The binder covered a patch on the Sen15 domain-containing protein of Glossina, annotated as a tRNA-splicing endonuclease subunit. An exposed strand and an adjoining acidic loop formed the middle of this patch, with helices on either side. The binder was an antibody Fv whose CDR-H3 lay along the strand, while CDR-L2 and nearby framework reached one of the helices. Nothing was tested at the bench, so all structures and binding outcomes here were computed.

Target: MNFITMLKDFQSMGCTDQSKCAVACRVYMDLVEDKRYTDIKKIFDENLNIIYLKSQFSTTGLVTILPTLDCQEVDFQLIEQLQSKNENKSLTLAICDTSSNILYYKLTNGFVEKT

Starting design: VH: QVQLQESGPGLVKPSETLSLTCTVSGGSVTDSRYFWGWIRQPPGKGLEWIGSIKNGEDTYYNPSLKSRVTISVDTSKNQFSLKMNSMTAADTAVYYCARASGLYEYSPGLKVTVYFLYWGQGTLVTVSS VL: QSALTQPPSVSGAPGQRVAISCTGSSANIGGGYSVHWYQQLPRTAPKLLIYGNDVRPSGVPDRFSGSQSGTSASLVITGLQPEDEADYFCQSRGPGENTAVFGTGTKVTVL

Numbering runs sequentially along each chain, not by an antibody scheme. Changes and residues marked VH or VL belong to the binder; other numbered residues belong to the target. Each candidate was made from the current lead, initially the starting design, and compared with it.

## Candidate 1: VL P57R

VL P57R replaced a CDR-L2 proline that only grazed target Gln81. The change was predicted to be very harmful and was dropped. No reliable binding pose emerged. So light a contact hardly explained the loss, but proline restricts the backbone and may have held the loop in shape.

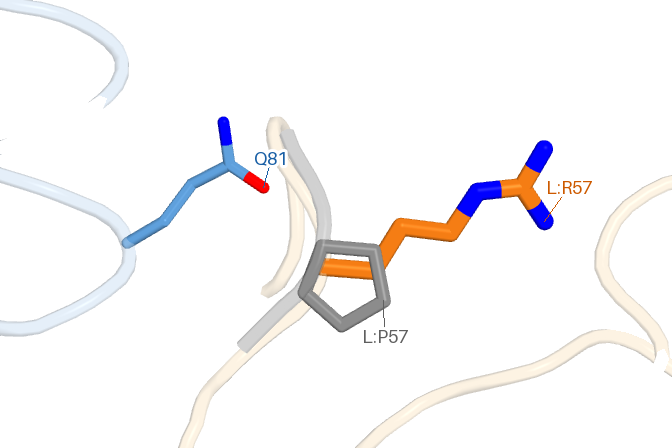
VL P57R overlaid on the earlier pose near Gln81, with the old side chain gray, the new one orange and target residues blue. Only one of the repeated predictions is pictured each time, with dashes for its possible hydrogen bonds; the description keeps to bonds found in a majority of the models.

## Candidate 2: VH G102D + E105L + L117W

In CDR-H3, the backbone of VH Gly102 hydrogen-bonded to target Glu46, VH Glu105 rested against Ile43, and VH Leu117 brushed Asn47. Changed together, they were expected to reduce affinity sharply, and the lead stood. The binder's placement became uncertain. Aspartate beside Glu46 could have caused repulsion, but no single change could be blamed.

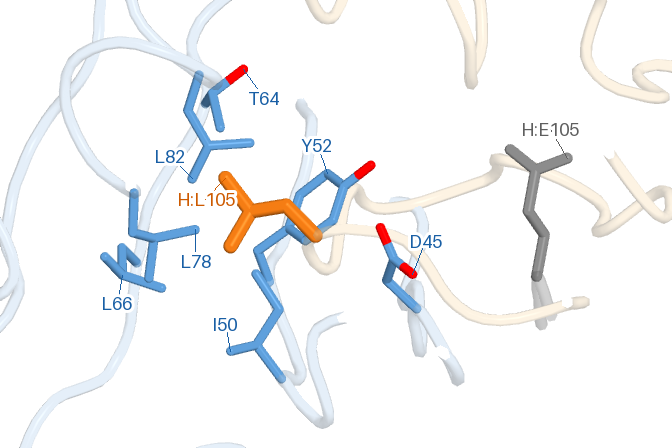
VH E105L overlaid on the earlier pose, with target residues including Asp45, Tyr52 and Leu82.

## Candidate 3: VH Y104D

VH Y104D altered a tyrosine that lay against target Met13, Phe44 and Glu46 and shared a backbone hydrogen bond with Phe44. It was predicted to destabilize the complex severely and was discarded. With no trustworthy pose to inspect, the likely explanation was that a short acid could not cover this partly hydrophobic surface and brought negative charge toward Glu46.

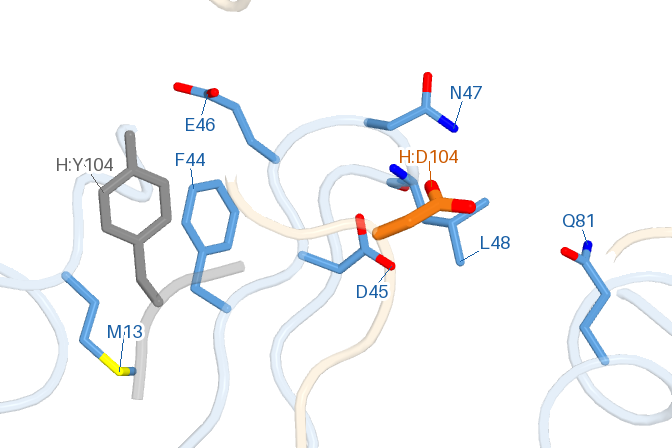
VH Y104D overlaid on the earlier pose near target Met13, Phe44 and Glu46.

## Candidate 4: VH Y115D

VH Tyr115 hydrogen-bonded to target Asp45 and leaned on Asn47. With Y115D, the binder was predicted to bind far more weakly, so tyrosine stayed. The complex could not be modelled with confidence. A tyrosine hydroxyl can donate a hydrogen bond to a carboxylate, whereas aspartate would probably repel it.

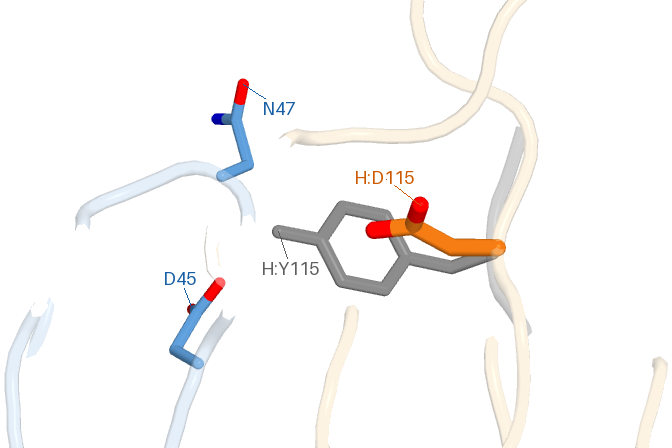
VH Y115D overlaid on the earlier pose beside target Asp45 and Asn47.

## Candidate 5: VH L103A

VH L103A shortened a leucine that sat against target Ile43 and Asp45. A steep fall in affinity was expected, and the change was left behind. No convincing pose remained, plausibly because a methyl group could not fill the space leucine had occupied.

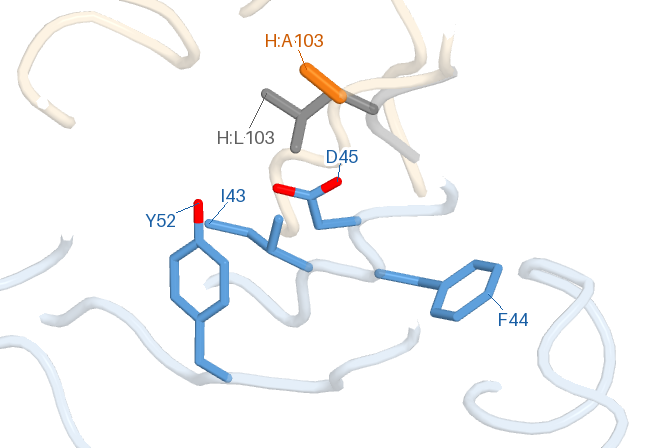
VH L103A overlaid on the earlier pose near target Ile43, Asp45 and Tyr52.

## Candidate 6: VH G102R

VH G102R added a long, basic side chain where glycine had met target Glu46 through its backbone alone. This was predicted to be helpful, and the candidate became the current lead. VH Arg102 kept the backbone-to-backbone hydrogen bond and also lay against Glu46, while VH Tyr34 gained a hydrogen bond to Asn47. Added contact and positive charge near an acidic loop probably helped, although no salt bridge appeared in this model.

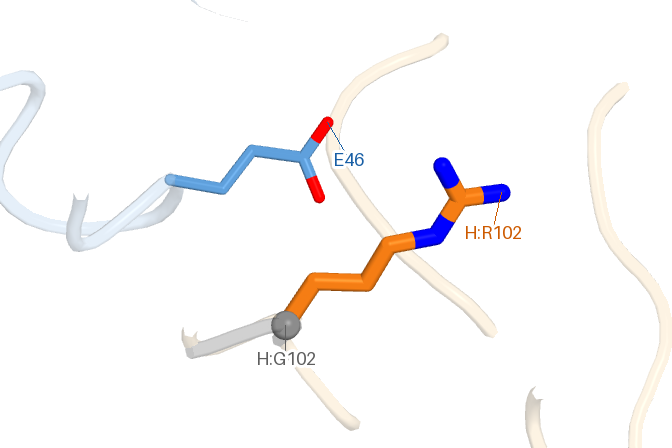
VH G102R beside target Glu46.

## Candidate 7: VH L103W

VH L103W enlarged the leucine that contacted target Ile43 and Asp45. The candidate was predicted to bind much more weakly and was set aside. Its pose was unreliable. Taken with the alanine result, this suggested a space of limited size, which alanine underfilled and tryptophan crowded.

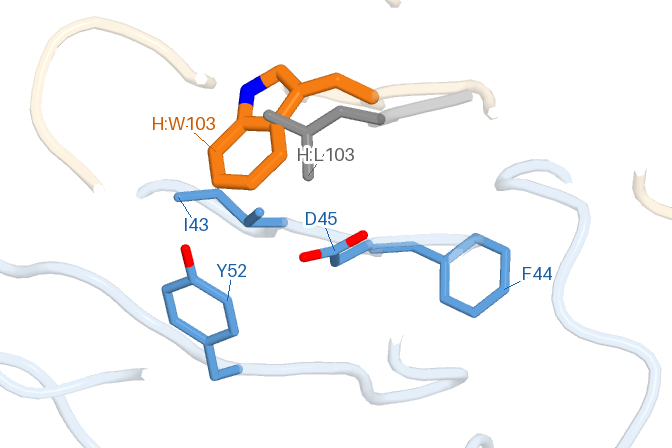
VH L103W near target Ile43, Asp45 and Tyr52.

## Candidate 8: VH E105K

VH E105K reversed the charge of the glutamate resting on target Ile43. The reversal was predicted to destabilize the complex greatly, leaving the lead unchanged. No dependable pose was found. Target Lys41 and Lys54 lay nearby, so another positive charge may have been repelled.

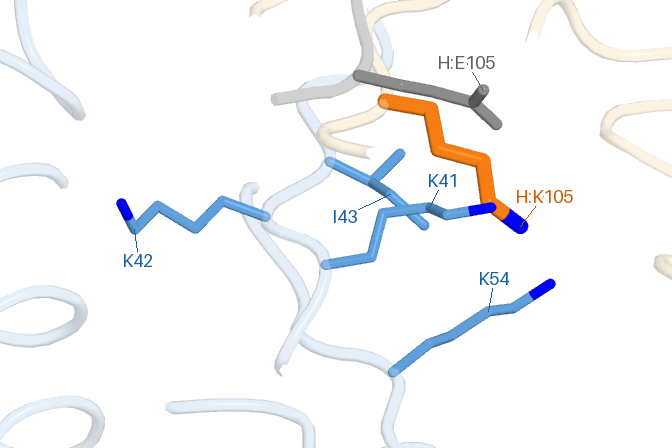
VH E105K overlaid on the earlier pose near target Lys41, Ile43 and Lys54.

## Candidate 9: VL P57L

VL P57L put leucine in place of the proline that skimmed target Gln81. It was expected to reduce affinity and was not kept. Leucine touched Gln81 just as lightly. Despite gains elsewhere, neighboring VL Arg56 lost hydrogen bonds to the backbone of Glu80 and Gln83, consistent with proline supporting the loop.

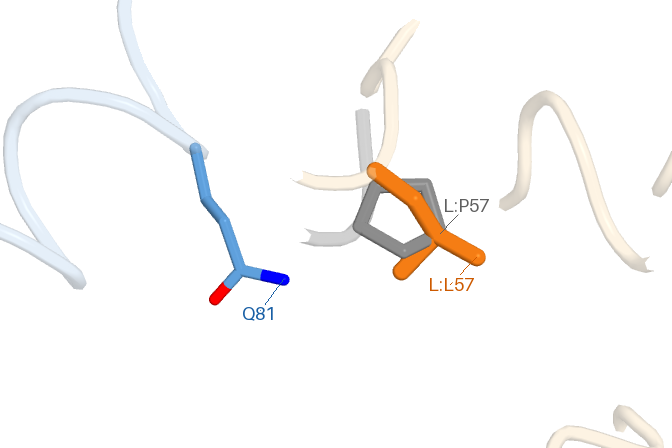
VL P57L beside target Gln81.

## Candidate 10: VL V55T

VL V55T swapped the valine nestled against target Gln81 and Leu82 for a polar residue of similar shape. The swap was predicted to be harmless but offered no advantage, so the lead stood. Threonine made only glancing contact with Tyr52 and Lys54. VL Arg56 and VL Gly66 lost hydrogen bonds while VH Arg102 gained one to Glu46; these shifts did not readily explain the even outcome.

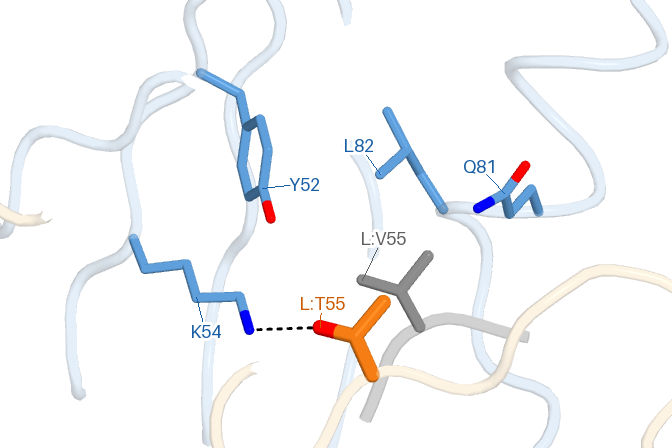
VL V55T among target Tyr52, Lys54, Gln81 and Leu82.

## Candidate 11: VH S107E + VL Y51M + VL V55Q

VH Ser107 touched target Lys41, framework VL Tyr51 hydrogen-bonded to Asp45, and VL Val55 contacted Gln81 and Leu82. The combined changes were expected to leave affinity about the same and were not adopted. VH Glu107 formed a salt bridge with Lys41, and VL Gln55 hydrogen-bonded to Tyr52 and Lys85. However, VL Met51 scarcely reached Asp45, and VL Asp54 lost its salt bridge to Lys89. Gains and losses may have cancelled.

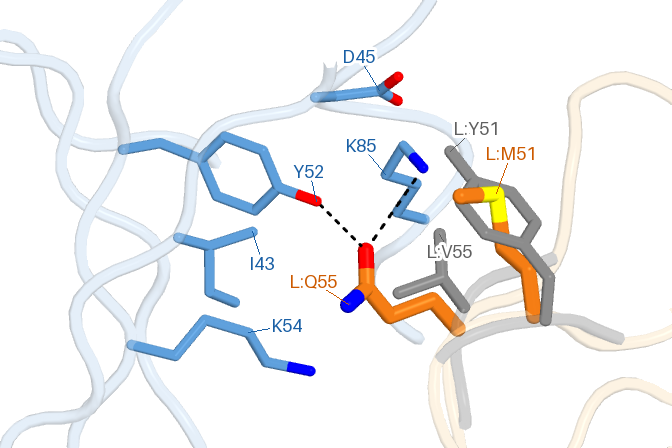
VL V55Q + Y51M near target Asp45, Tyr52 and Lys85, with the old binder overlaid on the new pose.

## Candidate 12: VH S107F

VH S107F placed an aromatic ring where serine had touched target Lys41. It was expected to enhance affinity, and this candidate took over as the current lead. Phenylalanine spread across Asp39, Ile40, Lys41 and Gln56. The broader contact probably outweighed the hydrogen bonds lost by VL Arg56 and VL Gly66.

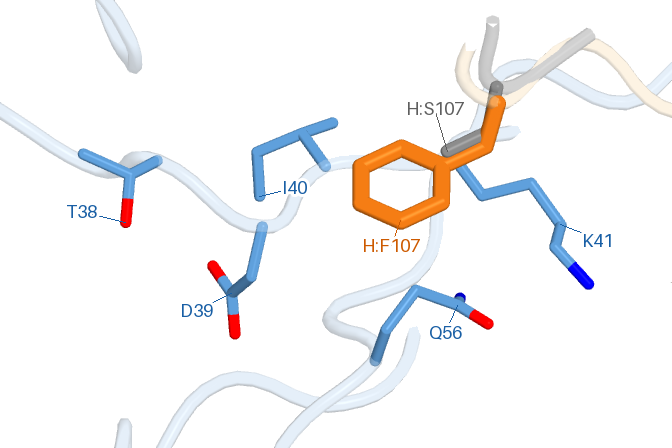
VH S107F near target Asp39, Ile40, Lys41 and Gln56.

## Candidate 13: VH E105I + VH F107L + VL D54Y

In the current lead, VH Glu105 contacted target Ile43 and formed a salt bridge with Lys41, VH Phe107 covered Asp39 through Lys41 and Gln56, and VL Asp54 paired with target Lys54. Replacing all three was predicted to be highly harmful, and none was retained. The pose was left unresolved. Removing both acids and the ring may have cost too much, though their separate roles were unknown.

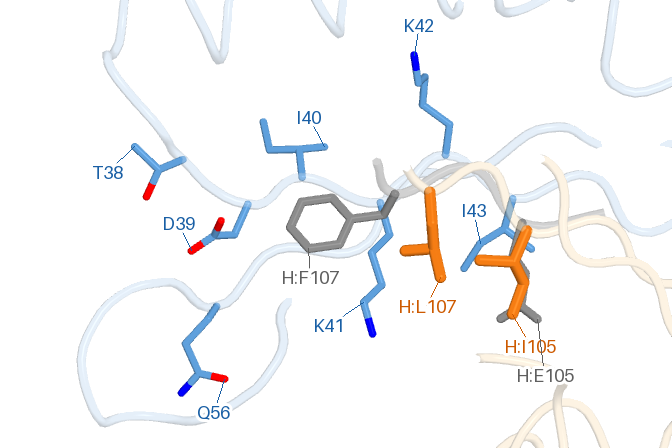
VH F107L + E105I near target Asp39, Lys41, Ile43 and Gln56.

## Candidate 14: VH A100G + E105V + F107S

VH Ala100 had no steady target contact, VH Glu105 engaged target Lys41 and Ile43, and VH Phe107 lay over the surface around Ile40. Together the changes were predicted to stabilize the complex, and all passed into the new lead.

VH Gly100 still made no steady contact, VH Val105 rested on Ile43, and the restored VH Ser107 touched Lys41. VH Tyr104, VH Tyr115 and VL Arg56 gained contacts, while others were lost, including the salt bridge from VH Lys54 to Glu46. The loop may have settled differently, but the contacts did not clearly explain the gain, and no change could be credited alone.

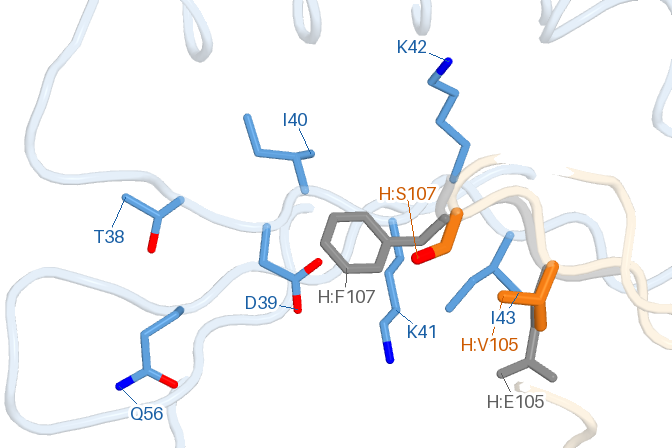
VH F107S + E105V near target Asp39, Lys41, Ile43 and Gln56.

## Candidate 15: VL Y51P

VL Y51P replaced the framework tyrosine that lay against target Asp45 and hydrogen-bonded to it. Far weaker binding was predicted, and the lead was retained. Proline made no lasting target contact, and VH Tyr34 lost its hold on Asn47. Since methionine had been tolerated here alongside other changes, backbone distortion may have mattered beyond the missing hydroxyl.

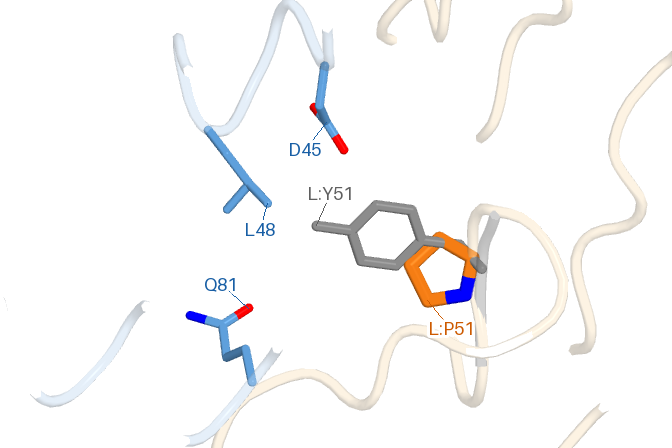
VL Y51P near target Asp45, Leu48 and Gln81.

## Candidate 16: VH R102N

VH R102N replaced an arginine that by now formed a salt bridge with target Glu46, besides its side-chain contact and backbone hydrogen bond. The change was predicted to be harmful, so arginine stayed. Asparagine kept the contact and hydrogen bond but lost the charge pairing. VH Lys54 regained its bridge to Glu46, apparently without compensating, which suggested that positive charge was useful at VH 102 itself.

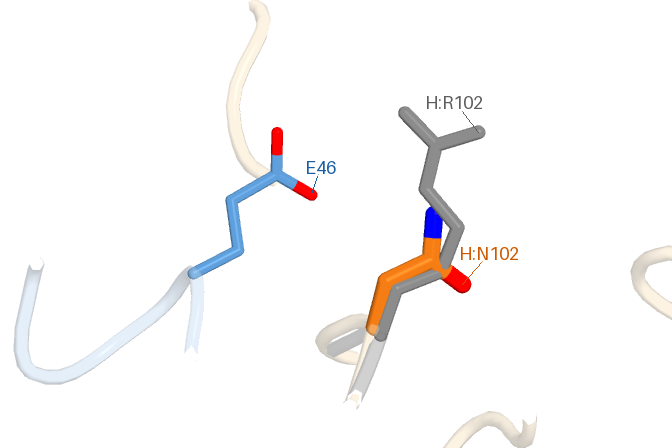
VH R102N beside target Glu46.

## Candidate 17: VL P57L

VL P57L was tried in the newer lead, where proline still only grazed target Gln81. This candidate was predicted to bind more weakly and was dropped. Leucine added no contact, VL Val55 lost touch with Leu82, and VL Arg56 lost its hydrogen bond to the Gln83 backbone. Again, proline seemed to position its neighbors.

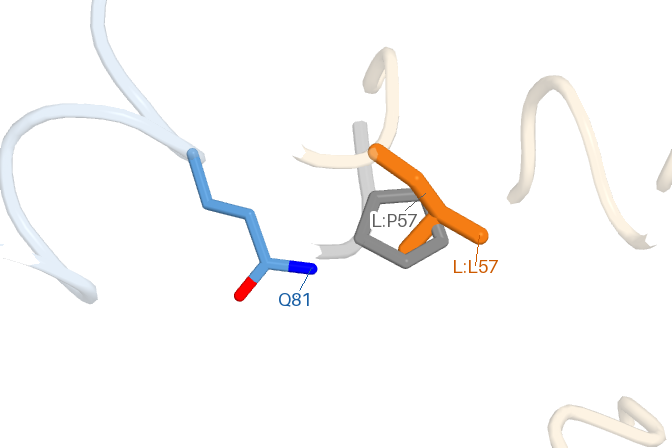
VL P57L beside target Gln81.

## What the predictions favored

Candidate 14 was the best overall, carrying VH A100G + G102R + E105V. It had a confidently modelled interface and was predicted to bind far more tightly than the starting design.

Final design: VH: QVQLQESGPGLVKPSETLSLTCTVSGGSVTDSRYFWGWIRQPPGKGLEWIGSIKNGEDTYYNPSLKSRVTISVDTSKNQFSLKMNSMTAADTAVYYCARGSRLYVYSPGLKVTVYFLYWGQGTLVTVSS VL: QSALTQPPSVSGAPGQRVAISCTGSSANIGGGYSVHWYQQLPRTAPKLLIYGNDVRPSGVPDRFSGSQSGTSASLVITGLQPEDEADYFCQSRGPGENTAVFGTGTKVTVL

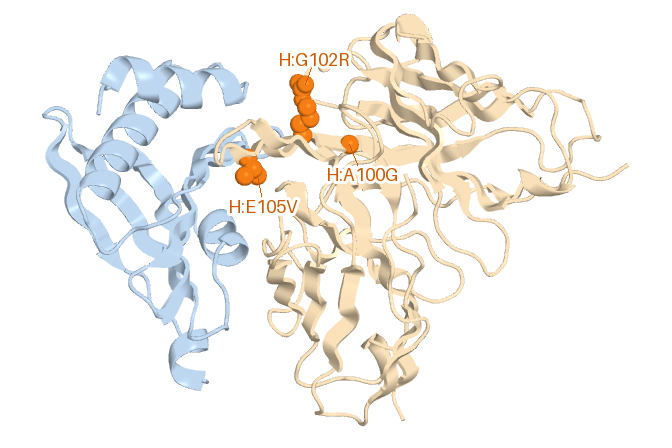
The whole final complex, with the target pale blue, the binder pale orange and side chains that differ from the start as orange spheres.

The predictions favored a CDR-H3 hydrogen-bonded along the backbone of target Lys42, Phe44 and Glu46. They preferred arginine at VH 102 facing Glu46, a medium-sized leucine at VH 103 against Ile43, tyrosine at VH 104 over Met13 and Phe44, and tyrosine at VH 115 bonded to Asp45. VH Tyr106 also contacted Asp9 and Met13 but was never varied. Valine at VH 105 was favored only in combination, and phenylalanine at VH 107 helped alone without being essential.

On VL, the best design kept Tyr51 against target Asp45, acids at VL 54 and 62 facing target lysines, and VL Pro57 beside VL Arg56, which bonded to the target backbone. VL 55 tolerated polar residues. The predictions argued against acids facing Asp45 or Glu46, a much smaller or larger residue at VH 103, lysine at VH 105, proline at VL 51, and replacing the proline at VL 57.